Design review of a nanobody against 8-oxo-dGTP diphosphatase

The starting design is a nanobody (VHH) that sits against the loops of a gammaproteobacterial 8-oxo-dGTP diphosphatase, using all three CDRs and a little framework. Nothing here is measured in a laboratory: the structures and the effect of each swap are computed predictions.

Starting nanobody: QVQLVESGGGLVQAGGSLRLSCAASGSILANQNMGWYRQAPGKQRELVAAITYGGSAVYADSVKGRFTLSRDNAKNTVYLQMNSLKPEDTAVYYCNVEALNDYWGQGTQVTVSS

Target: MISVVAAIALRDGQVMVARRAIGQRQAGLWEFPGGKVEAGESDAQALARELHEELNVAAIIGEEFARTQYDYADGSIELIGLFTELPDLEYVLSVHDQIDWLPIGHLAMVELAPADVALAQQLMQRFA

The two are predicted to dock like this:
């Protein structure tokens, strides 16, 4: 099972989601930005690295919100949501073509990557 | 096991049309993005178009307005309608499904003569 970290950035009742750009896997789907935990990394280290790579920001990584599992036909991932504090600025995108801050209840209105759906549902249950 | 079967390639004159199809089979194919890539001789494989399970499609700039990607989720099949074909569209076209790993079909040749 592969560990994947995801940013849960909350601001004024809204959560950040990002749409994957054309040319990337899962192009056109929205996600909580993040990526695979590499050997020797903590979850927080992995998420900080991924946010620097993908958004060019230094983020403050907080406590774990939730863990969810998603089963593909050929293996499983564990998606680990970490509360994340992002600077209030324009991000520099590399693998995404759009950032949105959505009211948490609106997560059901965007097409999320399949692995992110359960985490979004937990966010809506807890905060919306 | 995920299997992908492409069809619909061939030889066509510039300005013509082709329709490619790709049927995916195997367990747990629901909710996966599918798409088409192409590879011309001496070039790297490039994305042509991808479509989400919900029907949202994205297209490479070089094909926007000319190609249309659609899917039939009941049949796990995607269709690429290629109109106004140009010689630079000549390539092997590969179907793709994005599970945890990427799965690829064997490819279908599209040749556009001038």
């Amino acid at each position: 099972m592969i560990s994947v970290v995801a940013a849960i950035a909350l601001r004024d009742g809204q959560v950040m989601v990002a749409r994957r750009a054309i040319g990337q896997r899962q192009a056109g789907l929205w996600e909580f930005p993040g990526g695979k935990v590499e050997a020797g990394e903590s979850d927080a280290q992995a998420l900080a690295r991924e946010l620097h790579e993908e958004l060019n920001v230094a983020a403050i990584i907080g406590e774990e919100f939730a863990r969810t599992q998603y089963d593909y036909a050929d293996g499983s991932i564990e998606l680990i949501g970490l509360f994340t504090e992002l600077p209030d600025l324009e991000y520099v995108l590399s693998v995404h073509d759009q950032i949105d801050w959505l009211p948490i209840g609106h997560l059901a209105m965007v097409e999320l990557a399949p692995a992110d759906v359960a985490l979004a549902q937990q966010l809506m249950q807890r905060f919306a | 096991q995920v299997q992908l079967v492409e069809s619909g390639g061939g030889l066509v004159q510039a300005g013509g049309s082709l329709r490619l199809s790709c049927a995916a089979s195997g367990s747990i194919l629901a909710n996966q993005n599918m798409g088409w890539y192409r590879q011309a001789p001496g070039k790297q494989r490039e994305l042509v178009a991808a479509i989400t399970y919900g029907g949202s499609a994205v297209y490479a700039d070089s094909v926007k307005g000319r190609f249309t990607l659609s899917r039939d989720n009941a049949k796990n099949t995607v269709y690429l309608q290629m109109n106004s074909l140009k010689p630079e569209d000549t390539a092997v076209y590969y179907c793709n499904v994005e599970a945890l790993n990427d799965y690829w079909g064997q490819g279908t040749q599209v040749t556009v003569s001038s």

Numbering is sequential along each chain and follows no antibody scheme. The binder's CDR3, from Glu98 to Tyr103, meets target Arg25 and Gln26 and the loop around target Asp74. In CDR2, Thr52 and the backbone of Gly54 hydrogen-bond to target Glu111. Asn33 of CDR1 lies against target Leu29, while binder Leu47 and Val58 rest on target Ile22. Every swap is in the binder, and each mutant is compared with the parent sequence, meaning the best design so far.

The first mutant, p.Glu98Asp in CDR3, is computed to be strongly unfavorable. Glu98 lies along target Arg25 and hydrogen-bonds to the backbone of target Gln26, whereas the mutant cannot be placed reliably. Aspartate keeps the charge but is one carbon shorter, which suggests that reach matters here.

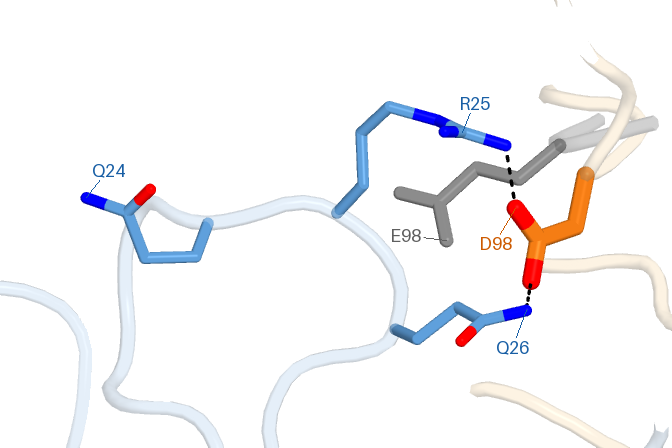
Swap p.Glu98Asp near target Arg25 and Gln26, with the old side chain gray, the new one orange and target residues blue. In every panel, a dashed line is a polar contact in that particular model; the description keeps to bonds found in a majority of the models.

With p.Ser56Arg in CDR2, predicted binding is essentially unchanged. Serine only grazes target Glu111, while arginine forms a salt bridge with it and bonds to the backbone of target Gly28. Binder Tyr53 also picks up target Leu112 and Pro114. The added contacts do not explain the flat result, and Ser56 stays.

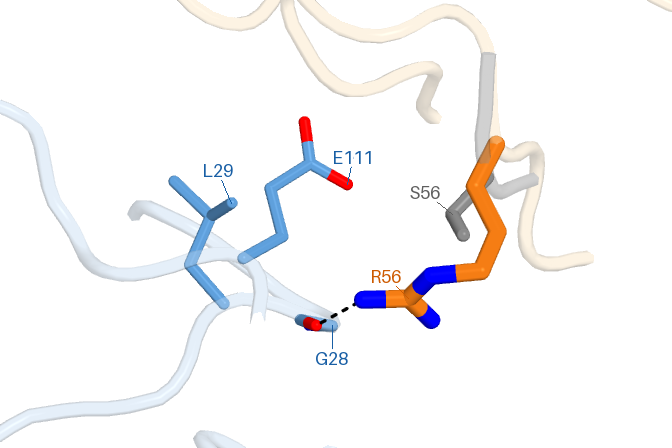
Swap p.Ser56Arg with target Gly28, Leu29 and Glu111.

The CDR1 mutant p.Asn33His comes out level in the prediction. Like asparagine, histidine touches target Leu29 and bonds to the backbone of target Ala27, and it also reaches target Gln26. A ring seems tolerated here, but the swap is not kept.

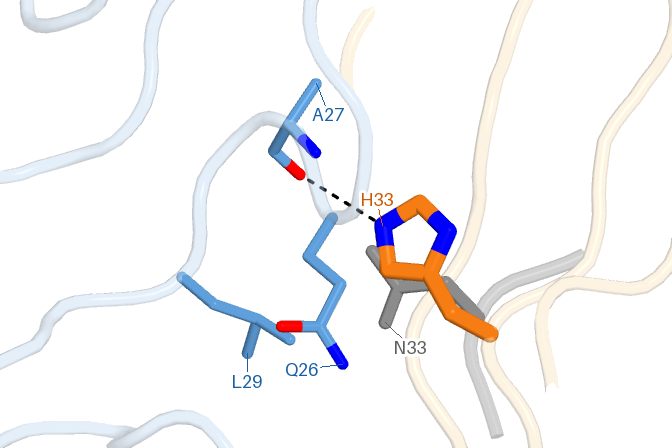
Swap p.Asn33His with target Gln26, Ala27 and Leu29.

Pairing p.Thr52Tyr with p.Val58Tyr in CDR2 makes the modelled interaction much weaker. Tyr52 trades threonine's hydrogen bond to target Glu111 for one to the backbone of target Ala27, a bond that binder Asn33 loses. Tyr58 still meets target Ile22, but binder Leu47 no longer does. The large rings may crowd this face, though neither can be blamed alone.

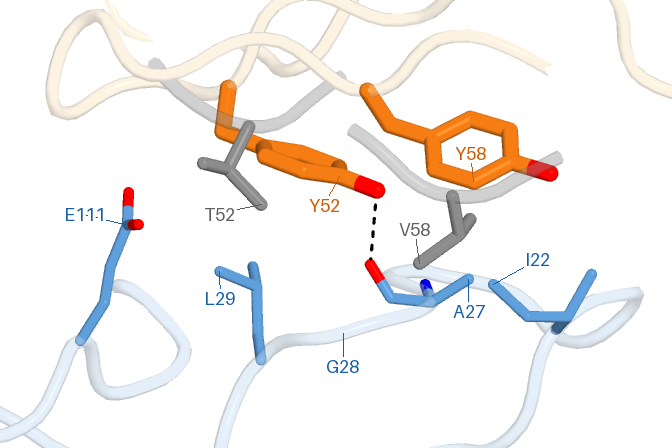
Swaps p.Thr52Tyr and p.Val58Tyr with target Ile22, Ala27, Leu29 and Glu111.

The mutant carrying p.Tyr53Leu in CDR2 and p.Glu98Ala in CDR3 falls far behind in the prediction, with no dependable binding geometry. Tyr53 only brushes target Glu111, whereas Glu98 engages target Arg25 and Gln26. Given the aspartate result, losing the glutamate is the likelier cause.

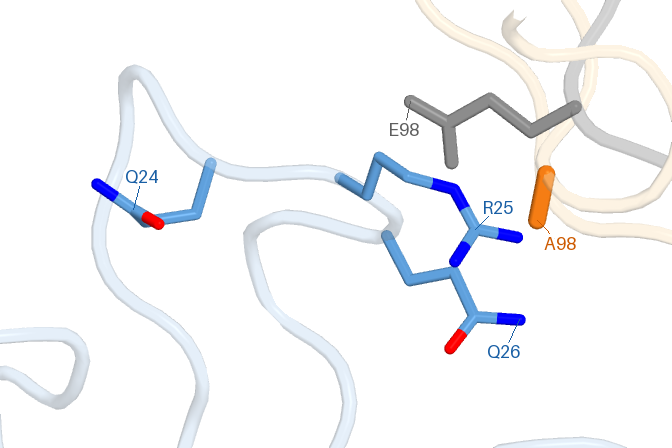
Swap p.Glu98Ala with target Gln24, Arg25 and Gln26.

The CDR2 swap p.Thr52Ser is computed to be favorable. Serine keeps the hydrogen bond to target Glu111 but gives up threonine's packing against it and target Leu29. Binder Ser56 now bonds to Glu111 too, and binder Val58 shifts from target Ile22 to Ala27. Binder Asn33 loses its bond to Ala27, and binder Leu47 leaves Ile22. Dropping the methyl may let CDR2 settle better, although these mixed changes offer no clear explanation. Ser52 enters the parent sequence.

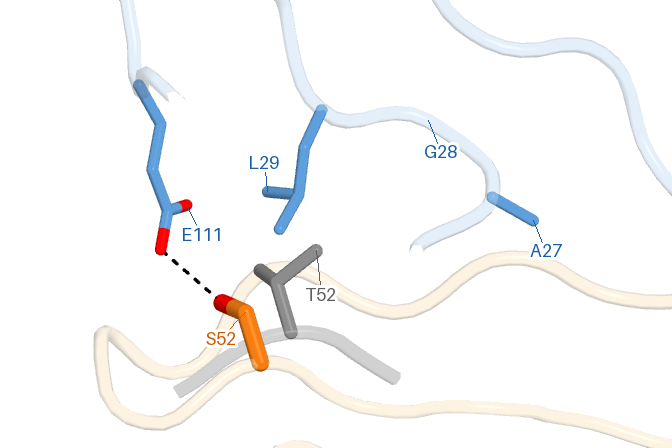
Swap p.Thr52Ser with target Ala27, Leu29 and Glu111.

In CDR3, p.Tyr103Asp is expected to hurt badly. Tyrosine lies against target Asp74 and hydrogen-bonds to it, and without it the nanobody's placement becomes uncertain. Aspartate removes the ring and probably brings like charges together.

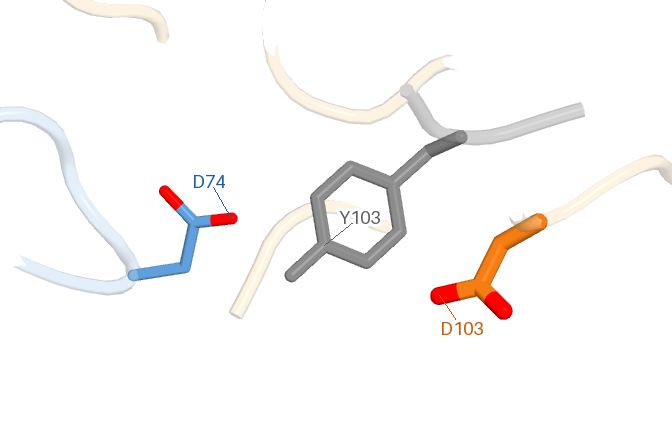
Swap p.Tyr103Asp laid onto the earlier design's pose, beside target Asp74.

Predicted binding is much weaker with p.Tyr59Phe in CDR2 plus p.Tyr103Gln in CDR3, and no trustworthy complex emerges. Tyr59 has only marginal contact with target Ile22, so suspicion falls on position 103. If that is the cause, a neutral polar side chain cannot replace the ring at target Asp74.

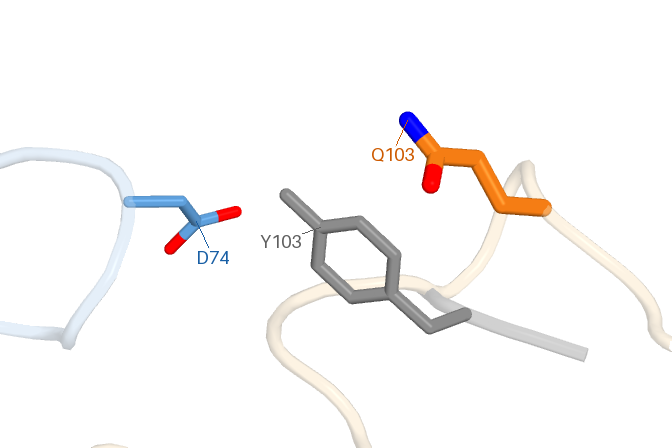
Swap p.Tyr103Gln overlaid on the earlier design's pose, beside target Asp74.

Together, the CDR3 swaps p.Leu100Thr and p.Asp102Gln are computed to be highly unfavorable, leaving the binding mode unresolved. In the parent sequence, Leu100 nestles among target Ile2, Tyr72 and Gly75, and Asp102 forms a salt bridge with target Arg25. Hydrophobic bulk and charge go at once, so either loss could be responsible.

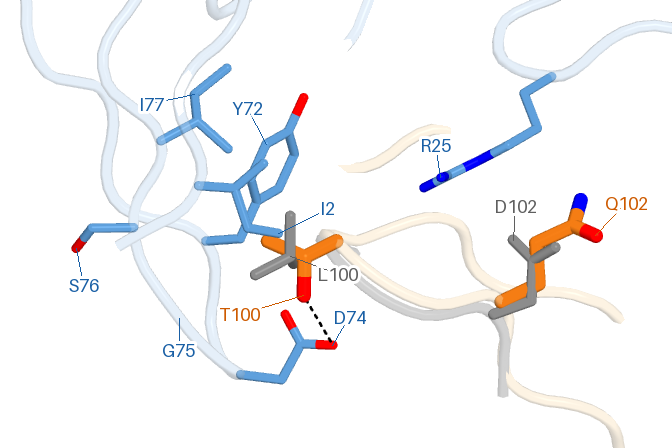
Swaps p.Leu100Thr and p.Asp102Gln with target Ile2, Arg25, Tyr72, Asp74 and Gly75.

Combining p.Asn33Tyr in CDR1 with p.Gly54Arg in CDR2 makes the modelled interaction stronger. Asn33 only skims target Gln26 and Leu29 in the parent sequence, whereas tyrosine presses against both and restores the bond to the backbone of target Ala27. Arg54 retains glycine's backbone bond to target Glu111 and adds packing there, and binder Leu47 and Val58 return to target Ile22. Fuller surface contact plausibly helps, but the credit cannot be divided. Both swaps are carried forward.

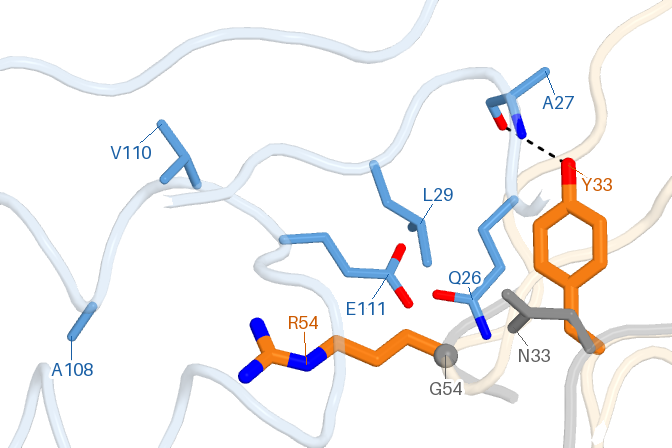
Swaps p.Asn33Tyr and p.Gly54Arg with target Gln26, Ala27, Leu29 and Glu111.

The CDR3 mutant with p.Glu98Leu and p.Tyr103Lys comes out far behind in the prediction and has no reliable pose. Leucine cannot make glutamate's side-chain bond to target Gln26, and lysine lacks the ring that lies on target Asp74. Any attraction between lysine and that aspartate appears insufficient to compensate.

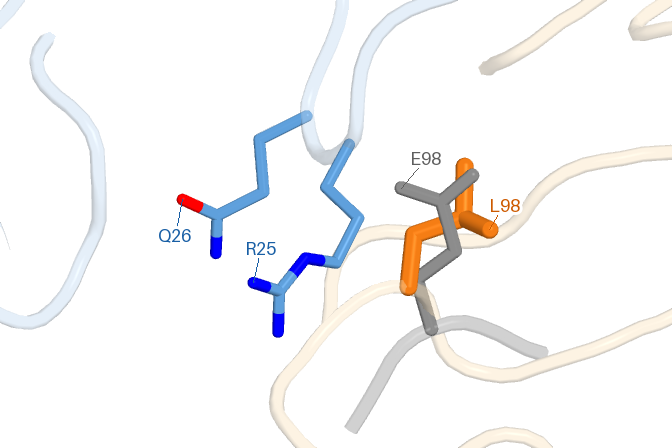
Swap p.Glu98Leu with target Arg25 and Gln26.

With p.Ile28Leu in CDR1 and p.Val58His in CDR2, predicted binding is weaker. Leucine keeps little of isoleucine's contact with target Ala73, and histidine lies on target Gly28 instead of Ile22. Either loss of nonpolar contact could contribute, and neither swap is kept.

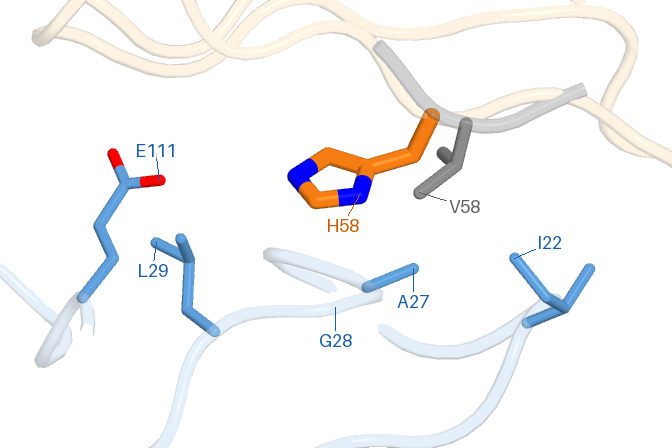
Swap p.Val58His with target Ile22, Ala27 and Gly28.

The pair p.Ile28Val in CDR1 and p.Asn101His in CDR3 is computed to be neutral and is not adopted. Valine also draws away from target Ala73, hinting that position 58 accounts for the previous decline. His101 keeps the backbone bond to target Asp74 but loses asparagine's side-chain bond, which therefore looks dispensable.

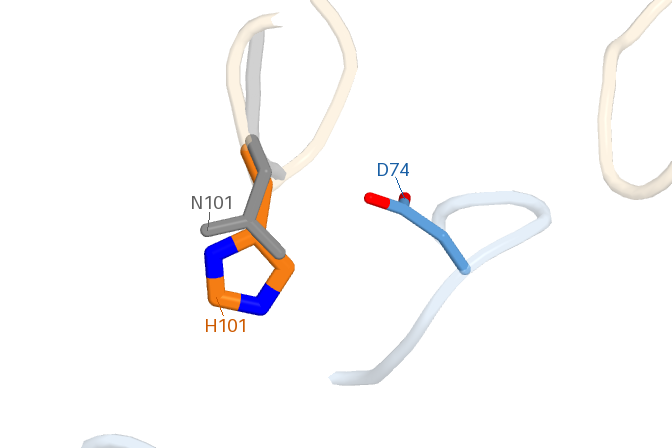
Swap p.Asn101His beside target Asp74.

The modelled interaction holds steady with p.Tyr103Trp in CDR3. Tryptophan reproduces tyrosine's packing and hydrogen bond at target Asp74. Set beside the aspartate, glutamine and lysine mutants, this suggests a preference for an aromatic hydrogen-bond donor. Tyr103 stays.

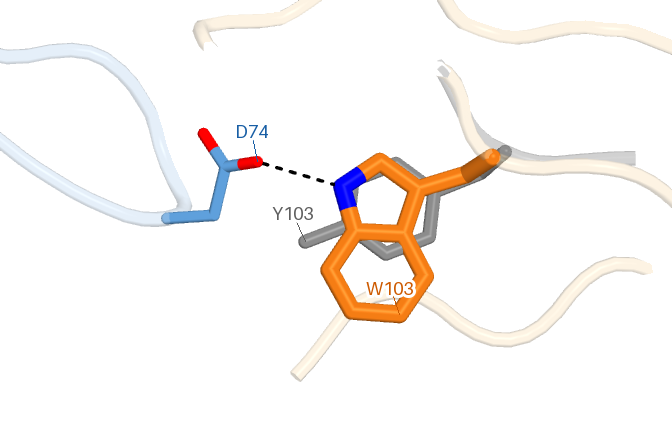
Swap p.Tyr103Trp beside target Asp74.

The CDR3 swap p.Ala99Leu is expected to help. Leucine preserves alanine's backbone bond to target Arg25 and its contact with target Tyr72, and extends to target Asp74. The larger side chain probably fills spare room against that loop, and it joins the parent sequence.

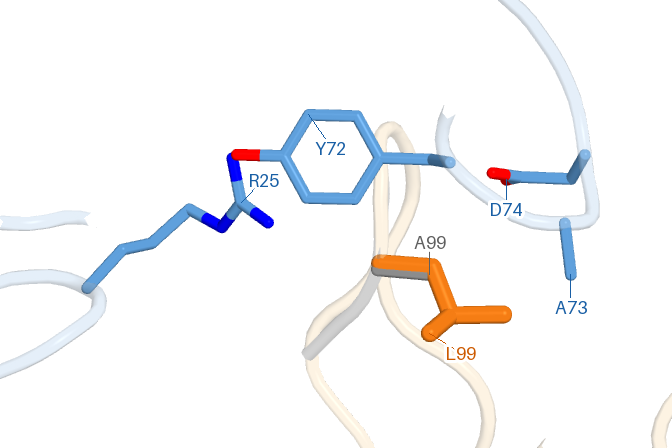
Swap p.Ala99Leu with target Arg25, Tyr72, Ala73 and Asp74.

The best design overall carries p.Asn33Tyr, p.Thr52Ser, p.Gly54Arg and p.Ala99Leu. It comes out far ahead of the starting design in the prediction, with a confidently modelled interface.

Final nanobody: QVQLVESGGGLVQAGGSLRLSCAASGSILANQYMGWYRQAPGKQRELVAAISYRGSAVYADSVKGRFTLSRDNAKNTVYLQMNSLKPEDTAVYYCNVELLNDYWGQGTQVTVSS

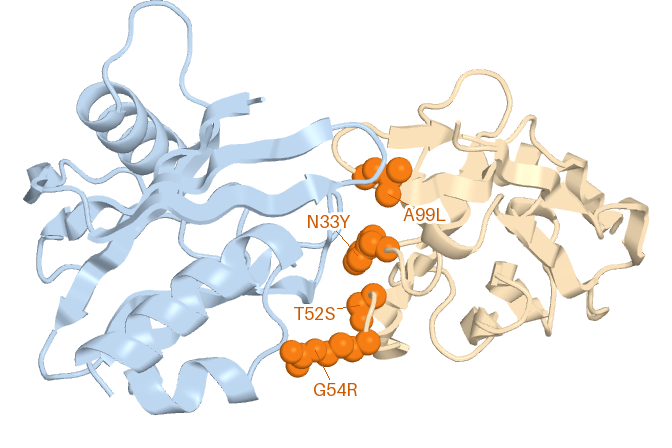
The whole final complex, with the target pale blue, the binder pale orange and side chains that differ from the start as orange spheres.

The predictions favor a binder whose CDR3 grips both target Arg25 and the loop around target Asp74. On the binder, that means a full-length glutamate at 98, leucine over alanine at 99, and tyrosine or tryptophan at 103. Hydrophobic Leu100 and acidic Asp102 are worth keeping, although they are tested only together, while position 101 seems to work mainly through its backbone.

Outside CDR3, the predictions favor a small hydroxyl side chain at binder position 52, facing target Glu111. They also favor binder Tyr33 and Arg54 as a pair, the ring against target Gln26 and Leu29 and the arginine along Glu111. Valine remains the safest choice at binder position 58, beside target Ile22. They argue against shortening Glu98, removing the ring at 103, or placing bulky rings at 52 and 58 together. Extra contacts alone, even the salt bridge from binder position 56, do not ensure stronger predicted binding.